# Reading an Antibody Interface on a Bacterial BIG2 Protein

Our target is a bacterial BIG2 domain-containing protein, or possibly one domain of it: MNNLEQPQEPHYWDVFPKLIRVSRSPFVQRIPLSIRGLPEAPVFESSNPDVASVDQDGNVECGFVPGAAMILVWDSPERLSLRHVQVEVYGGGVSAPVEVPS

Our starting binder is an antibody Fv: VH: QVQLVQSGAEVKKPGASVKVSCKASGYTFTRYFIHWVRQAPGQGLEWVGWISSKSGYGFYAQKFRGRVTMTRDTSISTAYMELSRLRSDDTAVYYCARDNFIPFGPTVDYWGRGTLVTVSS VL: QAVLTQPPSVSGAPGQRVTISCTGSSSSIENSFGVHWYQQLPGTAPKLLIYGNDQRPSGVPDRFSGSKSGTSASLAITGLQAEDEADYYCQSFDINTYVMVFGGGTQLTVL

Backbone model:
């Protein structure tokens, strides 16, 4: 079956905040995400769990490791509709240098 | 040192499928996304999709949805891209590439050497 | 699929300065994370050249520099050398569609 169509968006839903920006700290900060609308079972995944992790209840932990991450939030286990939360952890150091070539 | 070692060149007929592998080493495989990018002869880079190495969820460019499947095997730190119903304009070098989320978002820092897939009758 | 617009070719003589433009949109450049640049020598995989608009990885000479303004980014190469003859691609991430977006590429010729 050729699945070239975009998934149909559900009723309105969204996740907040859109941006978590924190200073680097020796202590992990915990920021609960707020879901607007009524997605039945949202699914969470971090693009970079070293910088920011997320549990199945939508609690983001970050602040110890500087860098950036996206928290991907899906409306359901079928992952038909996607939102994101940007996480930026600043201070105490720069991101690891990117070596080219290795 | 980060390395992405890809499978060897493939020659296919139209209508067949191809599965390209990308074995990662030198880093924790499940902490980084893998992108697949192709380049037809004499052409530019074309993004095919990304896969979360941790969850196995693949997100594909609309052009390839329905024909591409991205998978991984975390026990051997290997990502795969399978492209079905091949046609001659799928002839390209297929690269896997690691996404390193630095403060400036998705950035590919390491590329495999590429896998040439030739589709000819 | 969205693309970033680059000139198809640029040229310069040894020692000169050239620039390569990269134009996108609000979601792909202006309000997105950042613009990255890759150098691709003939027959090789691309190599990261500039990340985060203007940051140089270790091992990249300081004659390569980048910038971003509005919906556009630019790569500058000063003191042009023969080994700079390559294809150059800009890349960003579209924050609305979650796709990686490449420019069409620019062939640099050193005369």
């Amino acid at each position: 079956m050729n699945n070239l169509e975009q998934p149909q968006e559900p009723h309105y839903w969204d996740v907040f905040p859109k941006l978590i920006r924190v200073s680097r700290s020796p202590f992990v900060q915990r920021i609960p995400l707020s879901i607007r609308g009524l997605p039945e079972a949202p699914v969470f995944e971090s693009s970079n769990p070293d910088v920011a992790s997320v549990d199945q209840d939508g609690n983001v932990e970050c602040g110890f490791v500087p860098g950036a991450a996206m928290i991907l939030v899906w409306d359901s286990p079928e992952r038909l509709s996607l939102r994101h939360v940007q996480v930026e952890v600043y201070g105490g150091g720069v991101s690891a240098p990117v070596e080219v070539p290795s | 040192q980060v390395q992405l070692v890809q499978s060897g060149a493939e020659v296919k007929k139209p209508g067949a499928s191809v599965k390209v592998s990308c074995k990662a080493s030198g880093y924790t495989f499940t902490r980084y996304f893998i992108h697949w990018v192709r380049q037809a002869p004499g052409q530019g880079l074309e993004w095919v999709g990304w896969i979360s190495s941790k969850s196995g969820y693949g997100f594909y460019a609309q052009k390839f949805r329905g024909r591409v499947t991205m998978t991984r095997d975390t026990s051997i730190s290997t990502a795969y891209m399978e492209l079905s119903r091949l046609r001659s304009d799928d002839t390209a070098v297929y690269y896997c590439a690691r996404d390193n989320f630095i403060p400036f978002g998705p950035t590919v820092d390491y590329w495999g050497r590429g896998t040439l897939v030739t589709v000819s009758s | 699929q969205a693309v970033l617009t680059q000139p198809p070719s640029v040229s310069g003589a040894p020692g000169q300065r050239v620039t390569i433009s990269c134009t996108g949109s609000s979601s792909s450049i202006e309000n997105s994370f950042g613009v990255h640049w890759y150098q691709q020598l003939p027959g090789t995989a691309p190599k990261l050249l500039i990340y985060g608009n203007d940051q140089r990885p270790s091992g990249v000479p300081d004659r390569f520099s980048g910038s971003k303004s509005g919906t556009s980014a630019s790569l500058a190469i000063t003191g042009l050398q023969a080994e700079d003859e390559a294809d150059y691609y800009c890349q960003s991430f579209d924050i609305n569609t979650y796709v990686m977006v490449f420019g069409g590429g620019t062939q640099l010729t050193v005369l």

Binder residues are marked HC (heavy chain) or LC (light chain), and all others belong to the target. Numbering runs sequentially along each chain.

The site lies largely on strands, where target Met70, Leu72 and Trp74 offer nonpolar surface, with Glu45 and the loop from Ser47 to Asp50 supplying polar groups. At the start, HC Phe101, LC Phe33 and LC Phe93 gather around Met70, HC Arg31 pairs with Asp50, and LC Tyr98 hydrogen-bonds to His84.

All structures and binding effects here are model predictions, so experiments might show something different. Each candidate is built on, and compared with, the best design so far, our working design.

## 1. HC F101W

Would you call HC F101W beneficial, detrimental or neutral? Neutral, by prediction, so we keep phenylalanine. Tryptophan preserves the packing against Ser47, Asn48, Ala69 and Met70 and the backbone hydrogen bond to Asn48. It also reaches Ala68 and hydrogen-bonds to Ser47. The larger ring evidently fits, but extra contacts need not bring an advantage.

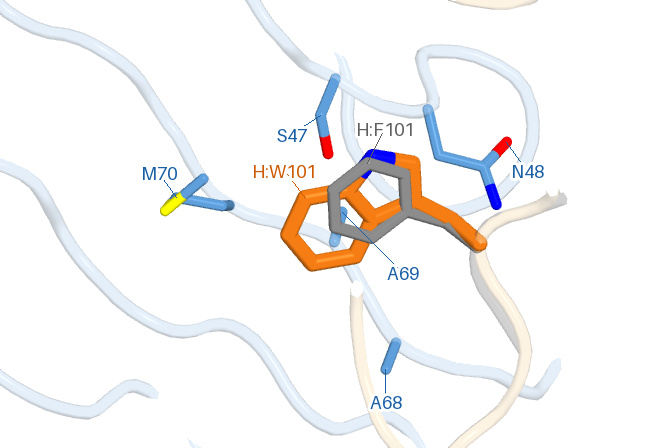
HC F101W, with the old side chain gray, the new one orange, and target Ser47, Asn48, Ala68, Ala69 and Met70 blue. Here and below, any dashes link polar atoms that lie close in one sampled model; a bond that most other predictions lack is treated as absent in the text.

## 2. HC Y110F

Does HC Y110F cost us anything? No, predicted binding holds, and the working design stays. This CDR-H3 tyrosine only grazes Glu99, while phenylalanine rests against Glu99 and Pro101 near the target's C-terminus. The hydroxyl appears dispensable.

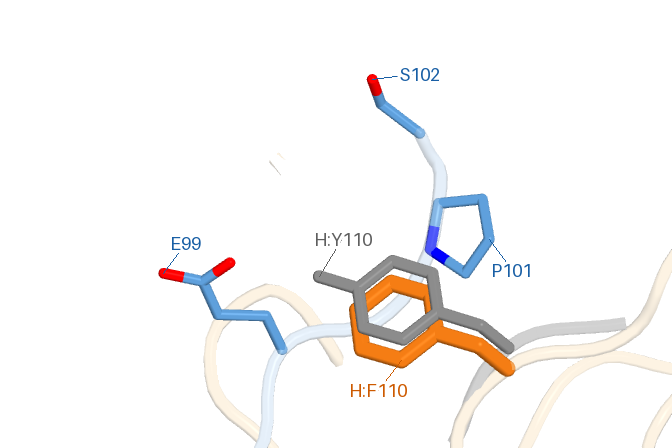
HC Y110F beside target Glu99, Pro101 and Ser102.

## 3. HC P106G + LC I95S

What happens when the binder carries HC P106G + LC I95S? Predicted binding deteriorates. Beforehand, HC Pro106 has no stable contact and LC Ile95 just brushes His84; afterward, the binder cannot be placed reliably. Glycine may loosen CDR-H3, and serine removes nonpolar bulk from CDR-L3, but this pair cannot separate the effects.

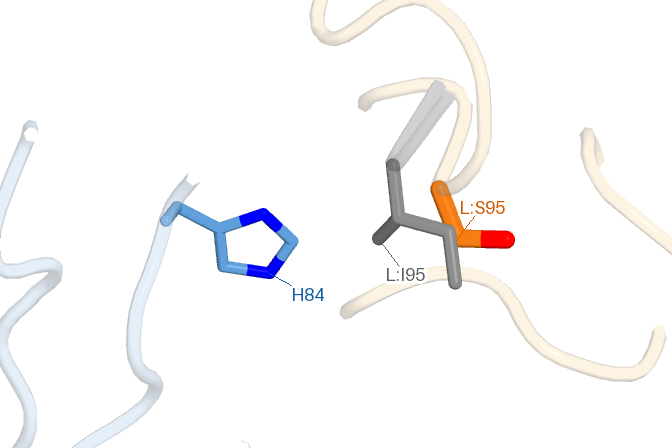
LC I95S overlaid on the working design's pose, near target His84.

## 4. LC S58H + LC I95N

What would you predict for target engagement with LC S58H + LC I95N? Probably weaker engagement. LC Ser58 bonds backbone to backbone with Val98 and Val100, which histidine could in principle also do. Asparagine puts a polar group where isoleucine approached His84. With no dependable structure, either mutation could be responsible.

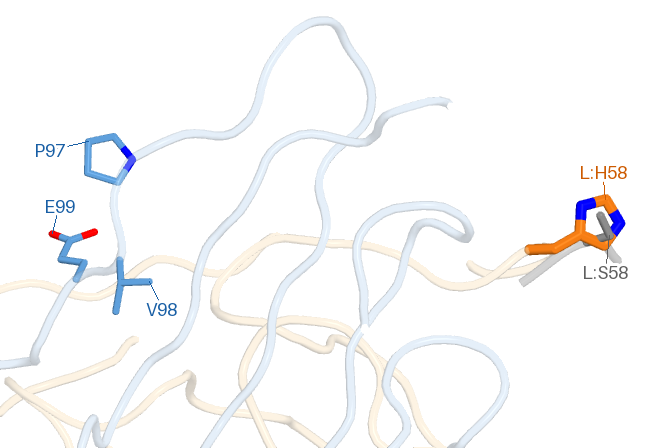
LC S58H beside target Pro97, Val98 and Glu99.

## 5. LC I95S

Is LC I95S alone beneficial, detrimental or neutral? The prediction is detrimental. Isoleucine's contact with His84 is marginal, yet serine by itself leaves the binding geometry uncertain. We can infer that nonpolar bulk is useful here, perhaps to support the loop or shield the neighboring surface from water.

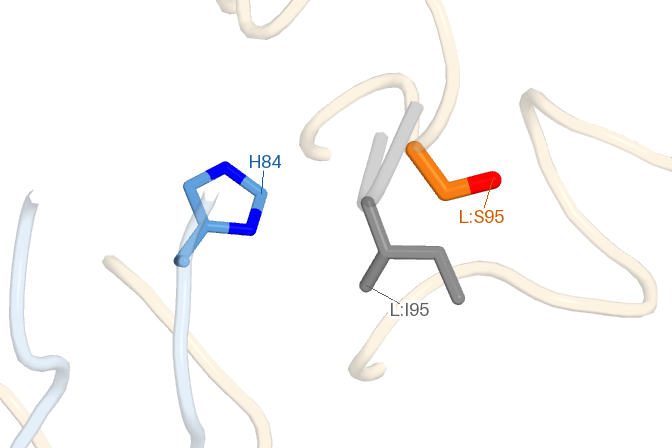
LC I95S next to target His84.

## 6. HC S55R + HC F101M

Do we pay anything for HC S55R + HC F101M? Yes, binding is predicted to weaken. HC Ser55 hydrogen-bonds to Glu45, and HC Phe101 lies across Ser47, Asn48, Ala69 and Met70. The new arrangement is unresolved. Arginine may be too long despite its complementary charge, or flexible methionine may replace a flat ring poorly.

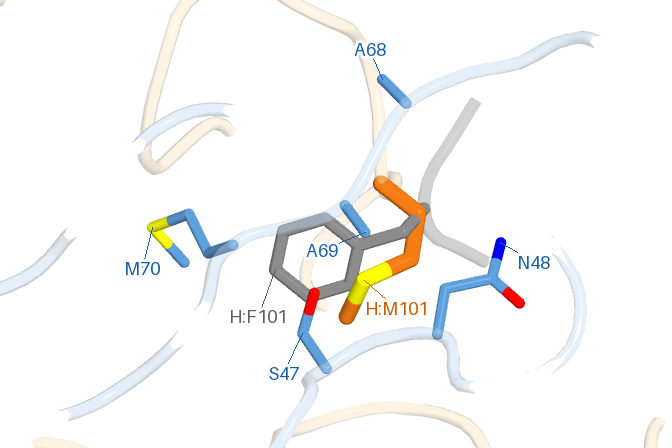
HC F101M among target Ser47, Asn48, Ala68, Ala69 and Met70.

## 7. HC R31Y

How does binding respond to HC R31Y? It is expected to deteriorate. This CDR-H1 arginine lies against Asp50 and forms a salt bridge with it. Tyrosine offers bulk without charge, and no trustworthy pose emerges. Loss of the charge pair is the likely explanation.

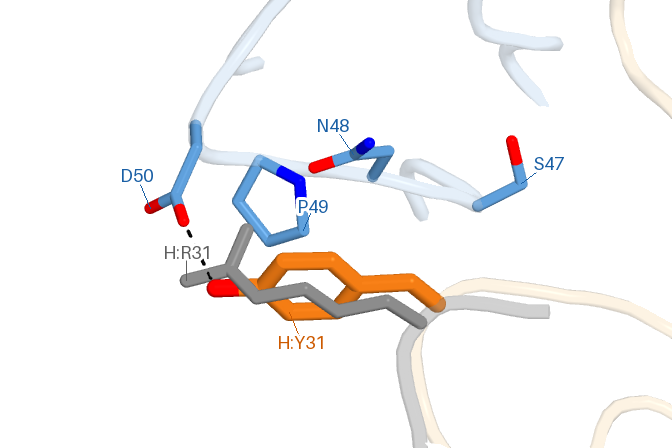
HC R31Y facing target Ser47, Asn48, Pro49 and Asp50.

## 8. HC Y32R

What does HC Y32R mean for engagement? Much stronger predicted engagement, and this becomes our working design. Tyrosine had no consistent target contact, whereas arginine hydrogen-bonds to Asn48 and forms a salt bridge with Asp50. The binder shifts, and LC Lys47 leaves Val100. Added positive charge seems to suit this acidic loop.

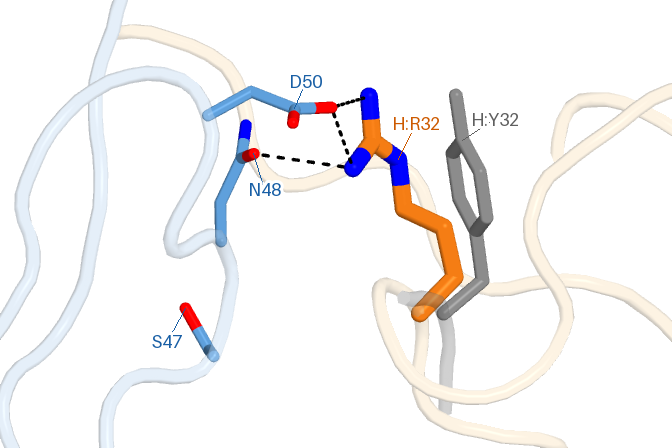
HC Y32R facing target Ser47, Asn48 and Asp50.

## 9. LC F93E

Which label fits LC F93E: beneficial, detrimental or neutral? Strongly detrimental, in the prediction. Phenylalanine sits against Met70, a favorable pairing of aromatic ring and sulfur-containing side chain. The candidate has no reliable pose, plausibly because burying a carboxylate against methionine strips away water without providing a partner.

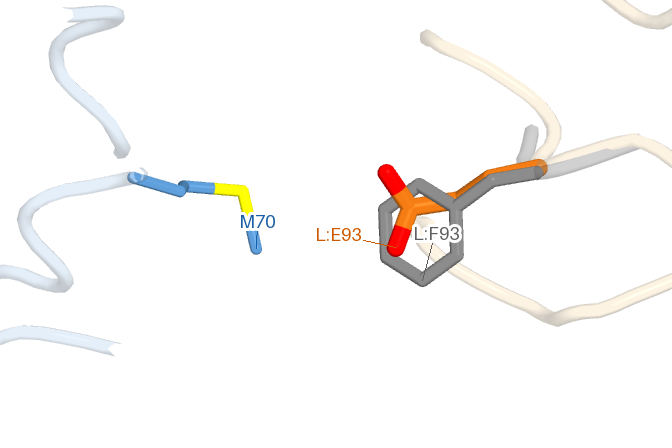
LC F93E overlaid on the working design's pose, near target Met70.

## 10. HC Y57L + HC I102L

Does HC Y57L + HC I102L cost us binding? Yes, modelled binding falls. HC Leu57 still meets Trp74 and Arg79, and HC Leu102 remains peripheral. As the binder shifts, HC Trp50 and HC Phe59 reach Leu82, but HC Arg32 loses its hydrogen bond to Asn48. That loss, or the missing aromatic ring, may outweigh the new packing.

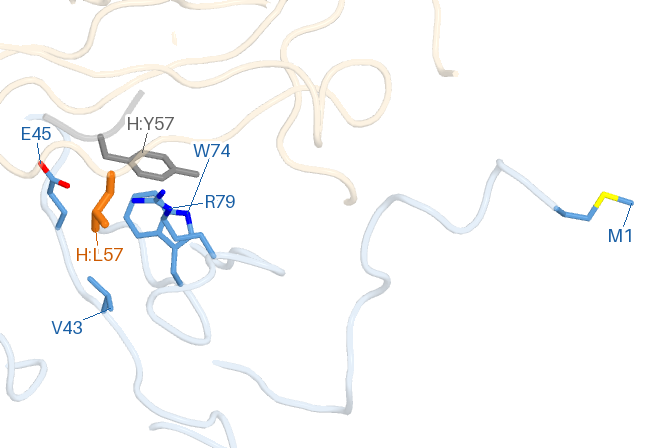
HC Y57L near target Glu45, Trp74 and Arg79.

## 11. LC Y51T + LC I95F

What becomes of binding with LC Y51T + LC I95F? It is predicted to improve, and we carry both mutations forward. Where isoleucine skimmed His84, LC Phe95 packs against both His84 and Met70. LC position 51 has no lasting contact just before or after the change.

The pose adjusts: HC Phe33 trades Glu45 for Ser46, HC Trp50 reaches Trp74, HC Phe101 reaches Gln86, and LC Phe33 leaves Met70. The new ring is an attractive explanation, though its effect is not isolated.

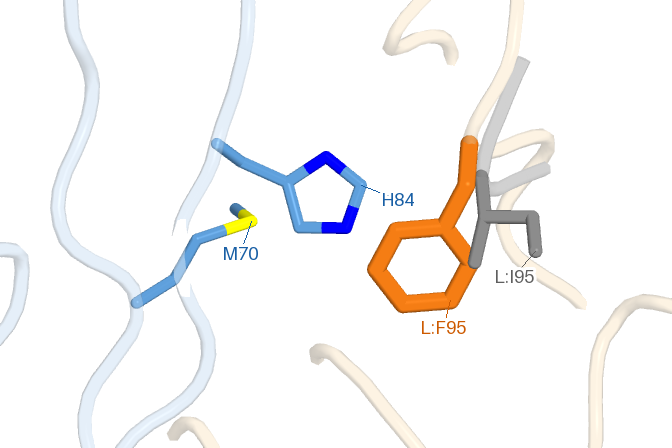
LC I95F beside target Met70 and His84.

## 12. HC S55N + LC T97G

What consequence do you expect from HC S55N + LC T97G? Much weaker predicted engagement. Asparagine keeps the hydrogen bond to Glu45, and glycine lightly touches Gln6 where threonine had no steady partner. In the shifted pose, HC Phe33 returns from Ser46 to Glu45, and HC Tyr57 bonds to the backbone of Arg79. These contacts do not explain so large a decline.

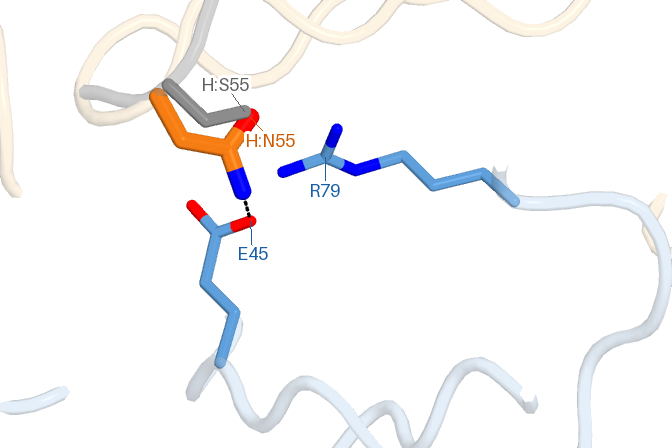
HC S55N near target Glu45 and Arg79.

## 13. HC R31G + HC W50Y

Is HC R31G + HC W50Y helpful, harmful or neutral? Very harmful to computed binding. Glycine removes the side chain that touches Pro49 and pairs with Asp50, while tyrosine shrinks the ring covering Leu72 and Trp74. The resulting complex is too uncertain to interpret, and both losses may contribute.

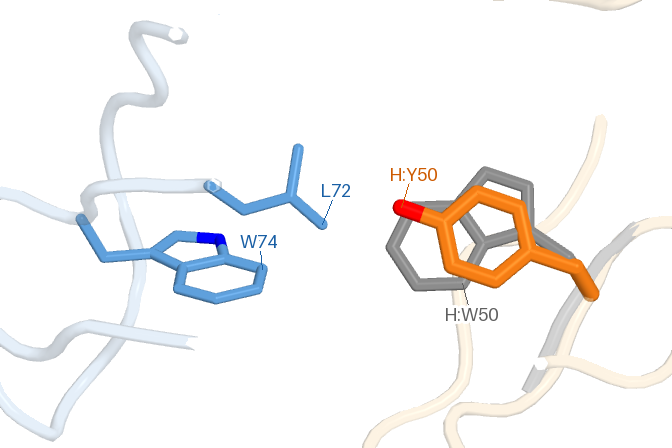
HC W50Y overlaid on the working design's pose, near target Leu72 and Trp74.

## 14. HC R31S + HC Y57I

Is there a price for HC R31S + HC Y57I? Yes, predicted binding drops. Serine only skims the loop from Ser47 to Asp50, and the salt bridge disappears. Isoleucine retains contact with Trp74 and Arg79 but cannot stack as a ring can. The missing charge is a reasonable suspect given candidate 7, though isoleucine may share the blame.

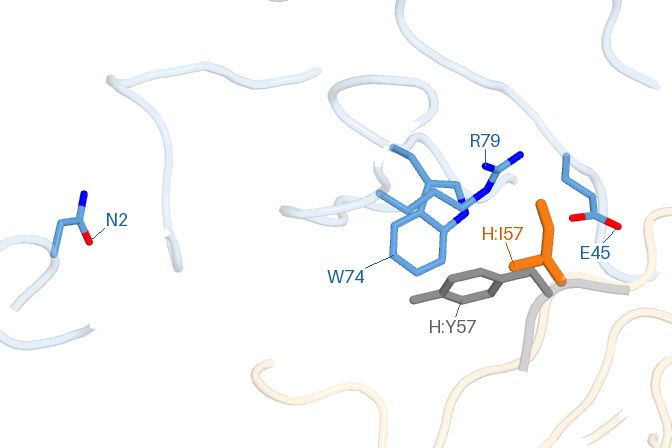
HC Y57I near target Glu45, Trp74 and Arg79.

## 15. HC R32Y + LC F95T

Where does binding go with HC R32Y + LC F95T? It is expected to deteriorate sharply. In the working design, HC Arg32 now simply rests against Asn48, and LC Phe95 covers Met70 and His84. Replacing both leaves no convincing pose. This agrees with the earlier signs favoring arginine at the first position and nonpolar bulk at the second.

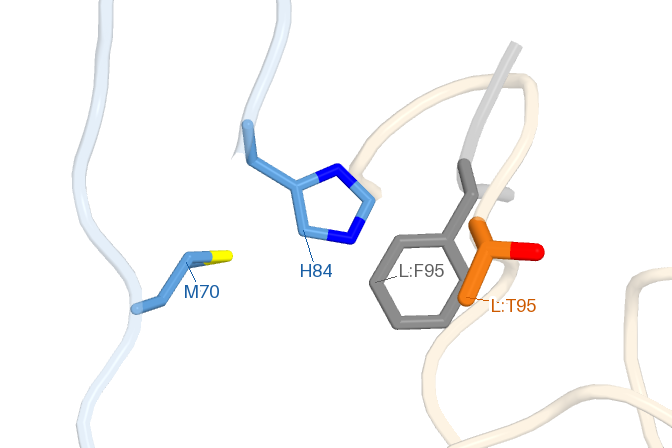
LC F95T beside target Met70 and His84.

## 16. HC P106A

Can you predict the effect of HC P106A on engagement? Probably weaker engagement. Proline's faint contact with Met70 disappears, the binder shifts, and HC Phe33 picks up Glu45. Because proline restricts the backbone, its value may lie mainly in shaping CDR-H3.

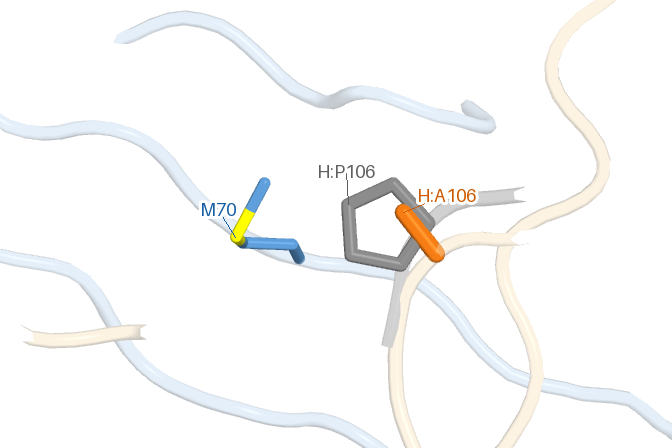
HC P106A near target Met70.

## 17. HC I102V + HC F104G

How would you label HC I102V + HC F104G: beneficial, detrimental or neutral? Beneficial, by prediction, and both join the working design. Valine grazes Ala68 as isoleucine did, and neither residue at HC position 104 holds a target contact. Elsewhere, HC Arg31 gains packing against Asp50 and LC Phe95 against Gln86, while HC Pro103 loses its backbone hydrogen bond to Gln86. A trimmer loop may settle more easily, but the local contacts give no clear reason.

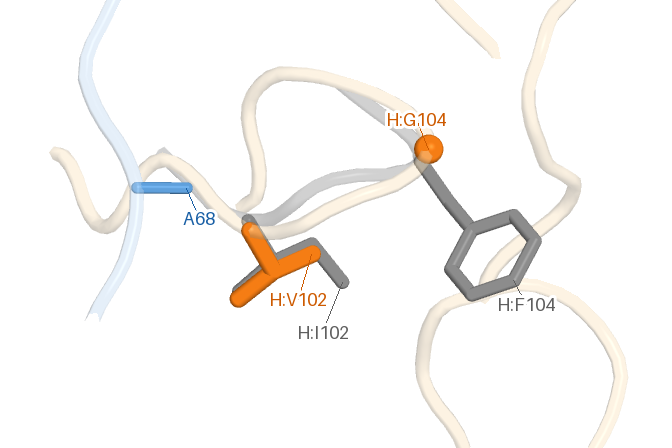
HC I102V + HC F104G near target Ala68.

## 18. HC R32Y + HC Y57D

Do we give up anything with HC R32Y + HC Y57D? Yes, a great deal of predicted binding. The arginine beside Asn48 goes, and a short carboxylate replaces the ring against Trp74 and Arg79. Aspartate might in principle pair with Arg79, but it offers tryptophan little surface. Without a credible pose or separate mutations, we cannot apportion the loss.

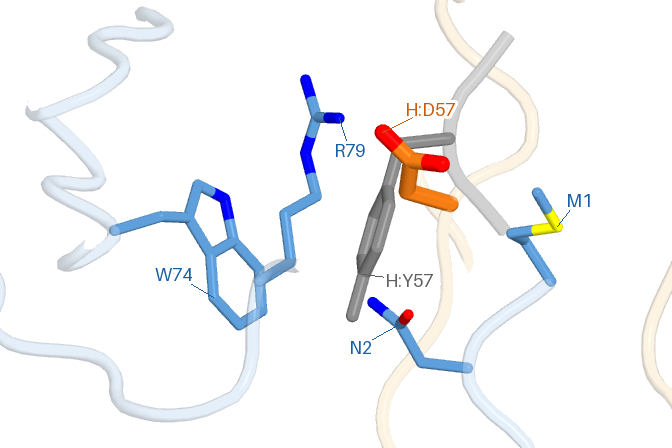
HC Y57D near target Trp74 and Arg79.

## What this target wants

The best design overall is candidate 17, which carries HC Y32R + HC I102V + HC F104G + LC Y51T + LC I95F. Its interface is confidently modelled, and it is predicted to bind far better than the start.

Its sequence is: VH: QVQLVQSGAEVKKPGASVKVSCKASGYTFTRRFIHWVRQAPGQGLEWVGWISSKSGYGFYAQKFRGRVTMTRDTSISTAYMELSRLRSDDTAVYYCARDNFVPGGPTVDYWGRGTLVTVSS VL: QAVLTQPPSVSGAPGQRVTISCTGSSSSIENSFGVHWYQQLPGTAPKLLITGNDQRPSGVPDRFSGSKSGTSASLAITGLQAEDEADYYCQSFDFNTYVMVFGGGTQLTVL

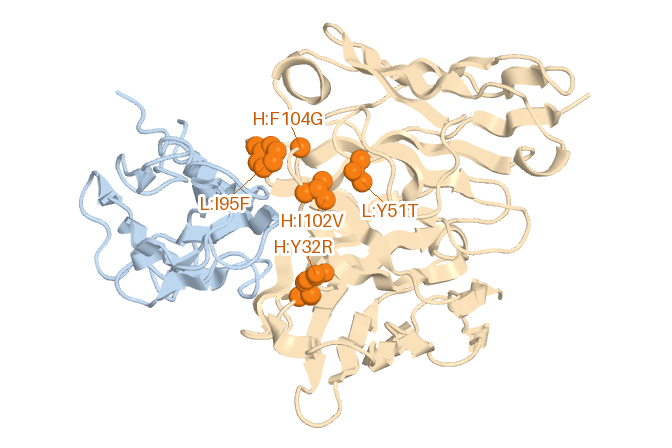
The final complex, with the target pale blue, the binder pale orange, and side chains that differ from the start as orange spheres.

At the target's polar loop, the predictions favor arginine at HC positions 31 and 32. In the final model, HC Arg31 holds the salt bridge to Asp50, while HC Arg32 lies against Asn48. Small hydrogen-bond donors, HC Ser52 and HC Ser55, serve Glu45.

Across the strands, they favor aromatic side chains. HC Phe101, LC Phe93 and LC Phe95 surround Met70, with tryptophan tolerated at HC position 101 in the starting design. HC Phe33 and HC Trp50 cover Leu72, HC Tyr57 meets Trp74 and Arg79, and LC Tyr98 combines packing with hydrogen bonds to His84. Within CDR-H3, they favor keeping HC Pro106 and taking the smaller HC Val102 and HC Gly104 as a pair.

The predictions argue against removing either CDR-H1 arginine, placing an acid against Met70, or putting a small polar residue at LC position 95. Replacing HC Ser55 or HC Tyr57 also looks unfavorable, although that evidence comes only from paired mutations.